Student: The target is an archaeal AsnC/Lrp transcription regulator ligand binding domain-containing protein: MVIGVTMVNVAPGKEKDVYLAVKGKKGVREVYHVFGEFDFVVIIETSSLSELNKLVDEIRGIEGVTKTQTVIGAEI

The starting nanobody, numbered sequentially like the target, is: QVQLVESGGGLVQAGGSLRLSCAASRRGFAPLIMAWFRQAPGKEREFVAKIDLLDGSTTYGDSVKGRFTISRDKGKNTVYLQMDSLKPEDTAVYYCAASDKLGDLRREEDYKYWGQGTQVTVSS

The predicted pose of the binder on its target:
């Protein structure tokens, strides 16, 4: 199991659409709405680093996502 | 965790207006829904209004429709309740509430986070 944390920025007016799209993706454990530079913090858990990277790419491709930044934890 | 602080309560004559504010915690997680409830002496907390912080959509209790307006500062975690055409029956402690979940959140038990309340008194 691989744990990742992806911070996400969203274009104005796209917040709810992006929230719902991310929340519905396989491998997403939690989506937190946050204050500050980013709009969301996404907790990702996948079976492999390859799957984690694929999920991060999918999130980056959602219409309205303007920025992502991911930190990967140790394999479990 | 979300900490909520209400302000703007006070004494006002019937027909007057007040604007309440609720500020959410500045560090960490932000709520998805913020709401106002009120409690008159000897009564249960009554739903007043809610706002979805992701899309700005609003919902009002029947007793305040057309008189009260909930709004937000976009980019800040502050919501407001503009109360116009106030009546003596609007006298209550007004509470800010917040949820980290979406849904039809009109009941007191639907909300996890609560402020301490601010008193609104409407004199005849």
């Amino acid at each position: 199991m691989v744990i990742g944390v992806t911070m996400v920025n969203v274009a104005p007016g796209k917040e709810k659409d992006v929230y719902l799209a991310v929340k519905g993706k396989k491998g997403v454990r939690e989506v937190y709405h946050v204050f500050g530079e980013f709009d969301f913090v996404v907790i990702i858990e996948t079976s492999s680093l390859s799957e984690l990277n694929k999920l991060v790419d999918e999130i980056r491709g959602i219409e309205g996502v303007t920025k992502t930044q991911t930190v990967i934890g140790a394999e479990i | 965790q979300v900490q909520l602080v209400e302000s703007g309560g006070g004494l006002v004559q019937a027909g007057g207006s007040l604007r309440l504010s609720c500020a959410a915690s500045r560090r960490g997680f932000a709520p998805l829904i913020m709401a106002w409830f009120r409690q008159a002496p000897g009564k249960e907390r009554e739903f007043v209004a809610k706002i979805d912080l992701l899309d700005g959509s609003t919902t009002y209790g029947d007793s305040v429709k057309g008189r009260f307006t909930i709004s937000r500062d976009k980019g800040k975690n502050t919501v407001y309740l503009q109360m116009d055409s106030l009546k003596p029956e609007d006298t209550a402690v007004y509470y800010c509430a917040a949820s980290d979940k979406l849904g039809d959140l009109r009941r007191e038990e639907d909300y996890k986070y609560w402020g301490q309340g601010t008193q609104v008194t409407v004199s005849s």

Tutor: All structures and changes in binding here are predictions, not measurements.

Student: What happens with A30M and L32N in CDR1?

Tutor: A30 makes a backbone hydrogen bond with target H33 and rests against H33, V34 and F35; L32 touches target Y19 and H33. Predicted affinity falls. No reliable pose emerges to explain why, and the starting design remains the template.

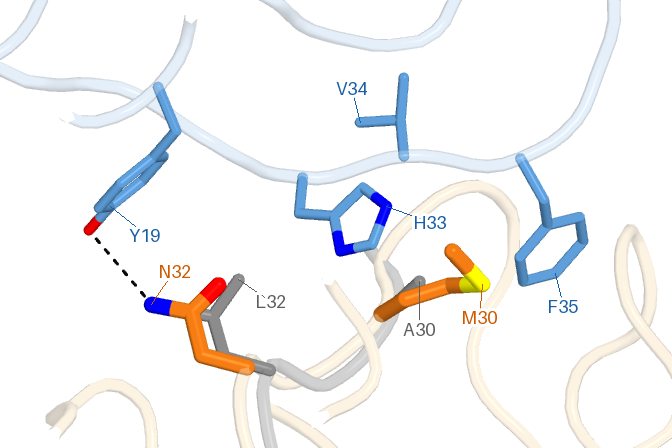
A30M and L32N near target Y19, H33, V34 and F35, with old side chains gray, new ones orange and target residues blue. The close-ups each come from a single predicted structure, whose polar contacts are dashed; a bond that most other predictions lack is treated as absent in the text.

Student: And R26K with A30V?

Tutor: R26, also in CDR1, only grazes target F35, while A30 lies along H33 to F35. The pair is predicted to weaken binding. K26 reaches F35 and V30 keeps alanine's contacts, but binder P31 loses its backbone hydrogen bond to H33. Perhaps branched valine shifts the loop.

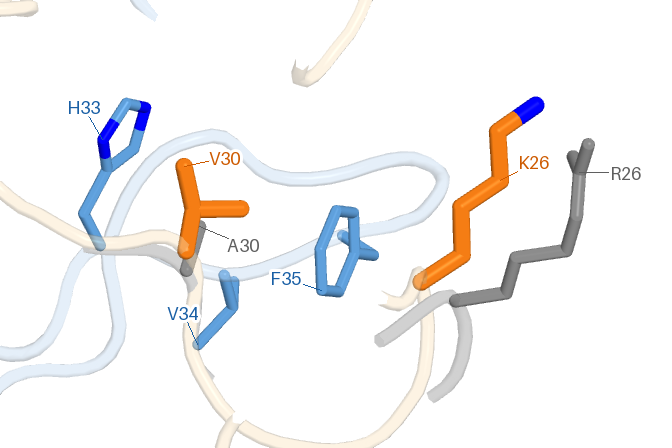
A30V and R26K beside target H33, V34 and F35.

Student: What about R27M and L102V?

Tutor: R27 in CDR1 has no lasting contact; L102 in CDR3 leans on target Y19. This variant is predicted to be harmful, and its placement is uncertain. Shorter valine may fail to reach the ring.

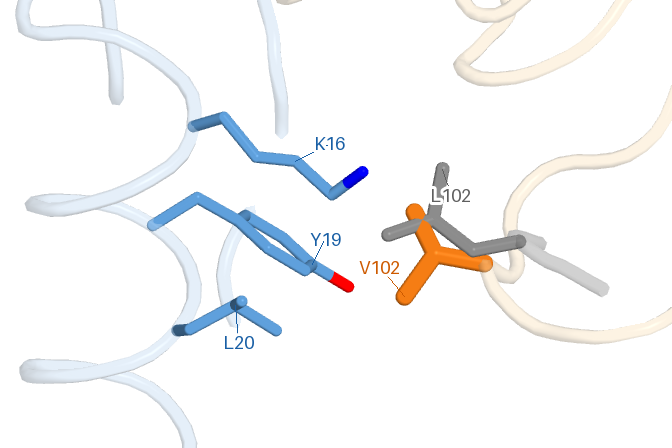
L102V with target K16, Y19 and L20.

Student: Suppose A30M comes with P31G?

Tutor: Both original residues hydrogen-bond to target H33 through their backbones, and A30 also touches H33 to F35. Predicted affinity rises, making this the template. Both bonds survive, and framework K74 gains a salt bridge with target E15, although binder F29 loosens from V34. Glycine may let the loop settle differently, but neither mutation is tested alone.

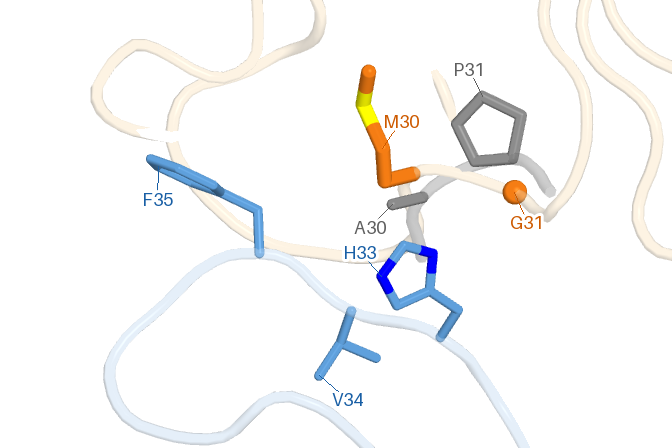
A30M and P31G beside target H33, V34 and F35.

Student: How do F29W and D52T fare?

Tutor: F29 now just brushes target H33 and V34, while D52 in CDR2 forms a salt bridge with target K16. Predicted affinity falls sharply, leaving no dependable pose. Threonine cannot supply the charge, and tryptophan may crowd the loop.

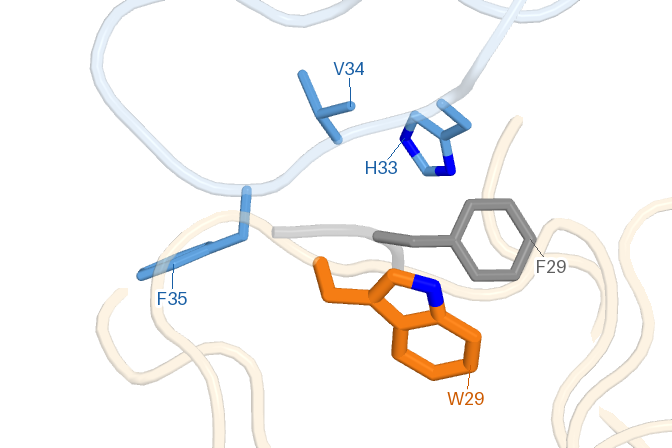
F29W overlaid on the template's pose, with target H33, V34 and F35.

Student: What about prolines, G28P and G31P?

Tutor: The backbone of G28 bonds with target F35, and that of G31 with H33. The mutations are predicted to weaken binding. Both bonds persist and F29 regains V34, so the contacts don't explain it; the stiffer loop may be strained.

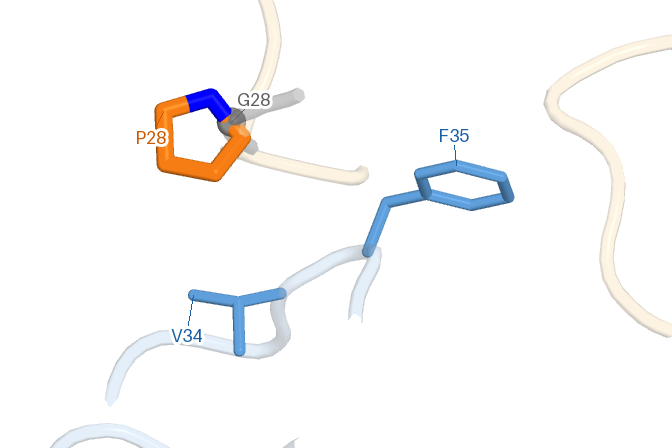
G28P next to target V34 and F35.

Student: And R26N, L53R and L54Y together?

Tutor: R26 has no stable partner, and L53 in CDR2 skims target H33. L54 nestles among target E15, K16, Y19, H33 and F40. Binding is predicted to weaken greatly, with no trustworthy pose. Tyrosine may be too large there, and arginine adds positive charge near K16.

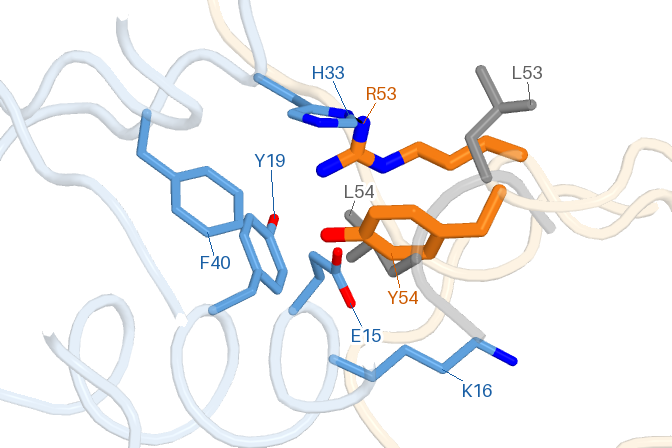
L54Y and L53R with target E15, K16, Y19, H33 and F40.

Student: What does L54I do alongside F29N?

Tutor: L54 fills that same site, and F29 lightly touches target H33 and V34. Predicted affinity drops steeply, and the pose is unresolved. The site may need leucine's particular shape, though losing F29 could equally be responsible.

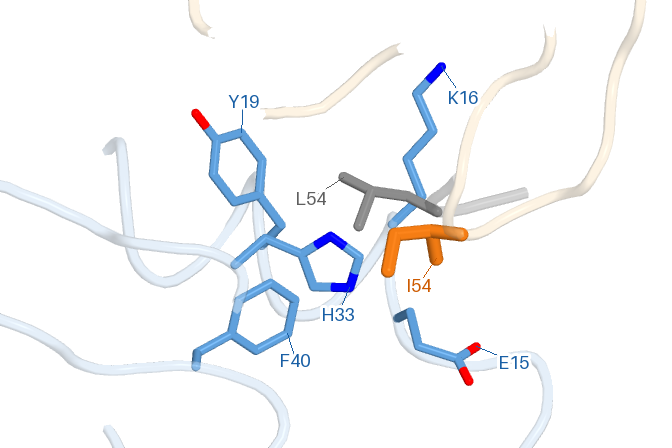
L54I superimposed on the template's pose, among target E15, K16, Y19, H33 and F40.

Student: How about G28A, F29D and D52W?

Tutor: G28 bonds to the backbone of target F35, F29 grazes H33 and V34, and D52 pairs with K16. The combination is predicted to be very harmful, and no firm pose results. Removing the salt bridge is a plausible cause, but F29 is again replaced too.

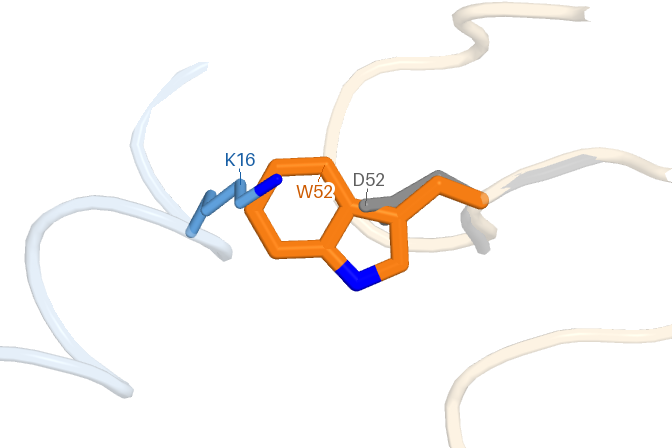
D52W overlaid on the template's pose, near target K16.

Student: And G28P with M30A?

Tutor: G28 and M30 pair with the backbone of target F35 and H33, respectively. There is a large fall in predicted affinity, without a clear pose. Both variants carrying P28 lose ground, so proline may suit this position poorly, and alanine removes methionine's nonpolar reach.

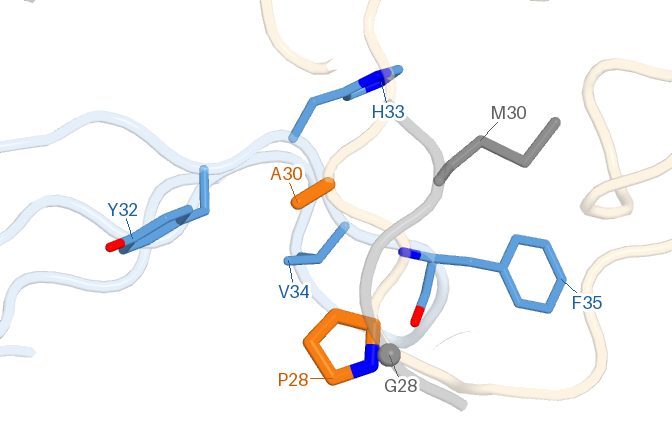
M30A and G28P laid over the template's pose, with target Y32, H33, V34 and F35.

Student: What comes of G28F, F29S and L54Y?

Tutor: G28 holds the backbone of target F35, F29 is at the fringe of the interface, and L54 sits between the target's helix and strand. These are predicted to weaken binding severely. With no reliable pose, I can only note that both Y54 variants do badly, consistent with crowding.

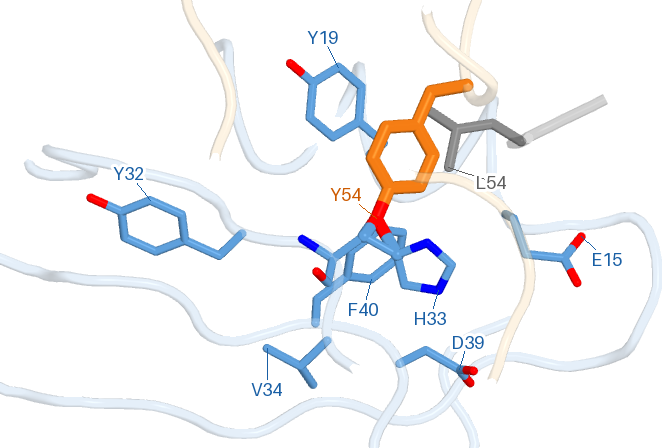
L54Y with target E15, Y19, Y32, H33, V34, D39 and F40.

Student: What about R26Y with L32N?

Tutor: R26 makes no consistent contact, and L32 lies against target Y19 and H33. The pair is predicted to strengthen binding and becomes the template. N32 hydrogen-bonds to Y19 while still resting on it, G31 gains a backbone-to-backbone bond with H33, and Y26 stays unengaged. An amide plausibly suits the partly polar tyrosine. Yet N32 also appears in the first variant, where binder residue 31 is proline, so its value may depend on its neighbours.

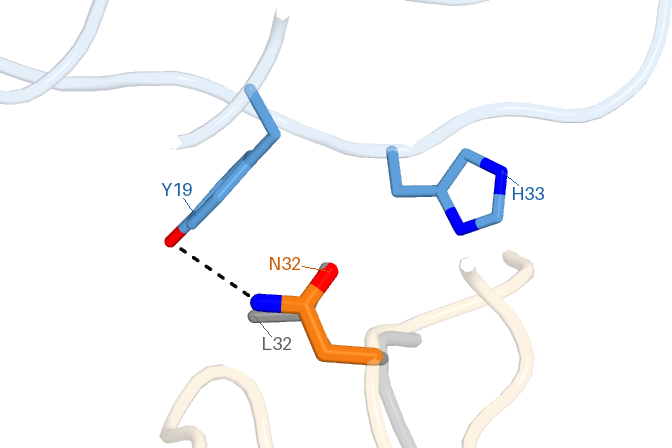
L32N beside target Y19 and H33.

Student: And Y26R with G28W?

Tutor: Y26 has no regular target partner; G28 bonds to the backbone of target F35. Predicted affinity falls a long way. No convincing pose is available, so contacts cannot say which mutation matters.

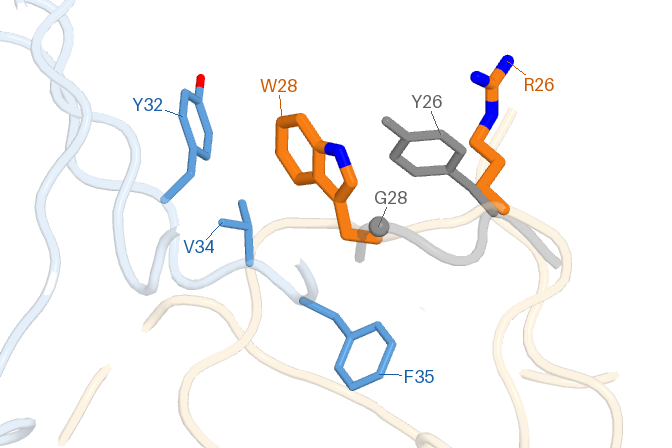
G28W and Y26R overlaid on the template's pose, with target Y32, V34 and F35.

Student: What if G28W comes with M34Q and K101E?

Tutor: G28 has that backbone bond, while binder M34 in CDR1 and K101 in CDR3 have no lasting target contacts. This is predicted to be helpful, and it becomes the template. W28 keeps the bond to target F35, L54 gains contact with E15, and Q34 and E101 stay unengaged. The benefit may be indirect, through loop shape or charge. Evidently W28 is tolerated in this setting, which retains Y26.

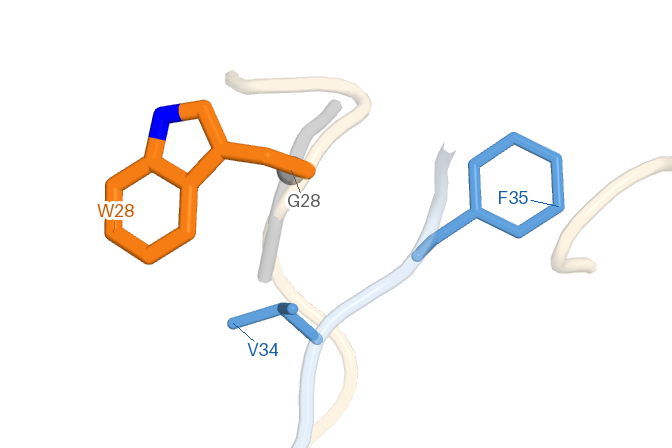
G28W next to target V34 and F35.

Student: How do W28A and L53T fare?

Tutor: W28 bonds to the backbone of target F35, and L53 hardly reaches H33. Predicted affinity falls. A28 keeps the bond and T53 makes a new one to H33, but G31 loses a backbone bond to that histidine. Threonine may be competing with CDR1 for it.

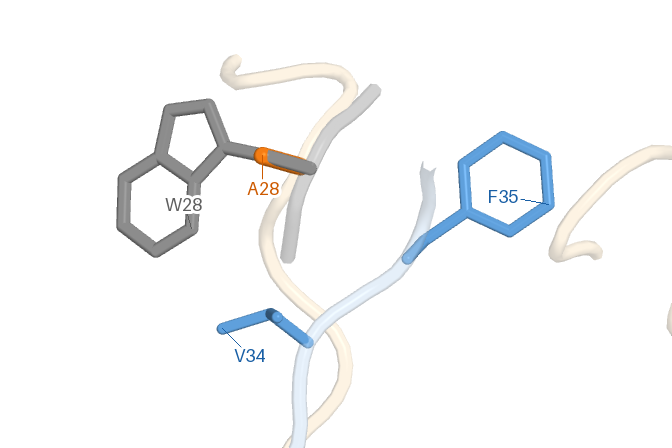
W28A next to target V34 and F35.

Student: And N32D, D52M and D55G?

Tutor: N32 hydrogen-bonds to target Y19, while D52 and D55 in CDR2 both form salt bridges with K16. The variant is predicted to be very harmful and has no dependable pose. Removing both charges around K16 seems the likeliest reason, though D32 may contribute.

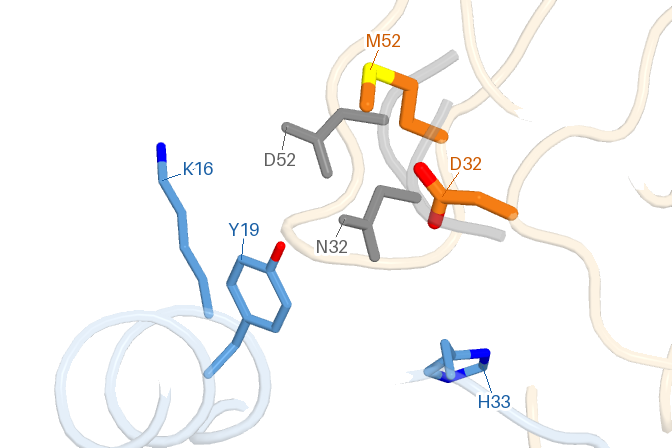
N32D and D52M with target K16, Y19 and H33.

Student: Which design is best overall?

Tutor: The template carrying R26Y, G28W, A30M, P31G, L32N, M34Q and K101E, with a confidently modelled interface and predicted affinity far above the start: QVQLVESGGGLVQAGGSLRLSCAASYRWFMGNIQAWFRQAPGKEREFVAKIDLLDGSTTYGDSVKGRFTISRDKGKNTVYLQMDSLKPEDTAVYYCAASDELGDLRREEDYKYWGQGTQVTVSS

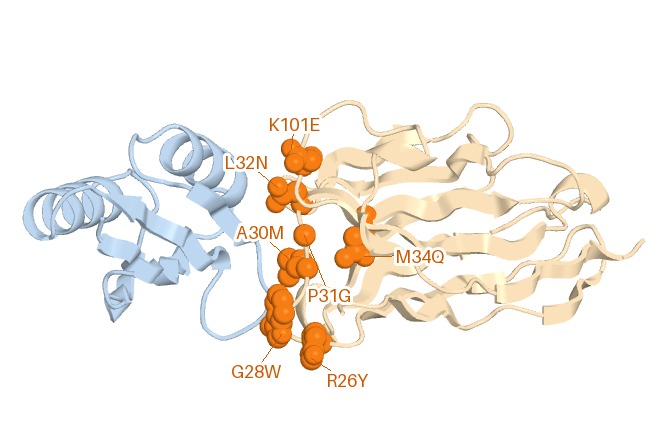
The final complex, target pale blue and binder pale orange, with side chains that differ from the start as orange spheres.

Student: So what does this target want from a binder?

Tutor: The predictions favor a CDR1 that pairs its backbone with the target's strand and loop, W28 bonding to F35 and G31 to H33. Flexible glycine seems to suit 31, and nonpolar M30 covers H33 to F35, with binder R27 and N77 also against F35.

On the target's helix, they favor acidic side chains at binder 52 and 55 for K16, a basic one at 74 for E15, and an amide at 32 for Y19. Leucine suits 54, among E15, K16, Y19, H33 and F40, and also 102, against K16 and Y19.

They disfavor removing those acids, replacing L54 or F29, putting proline at 28, and disturbing the bonds between residue 31 and target H33. Since mutations always come in groups, each preference remains an inference.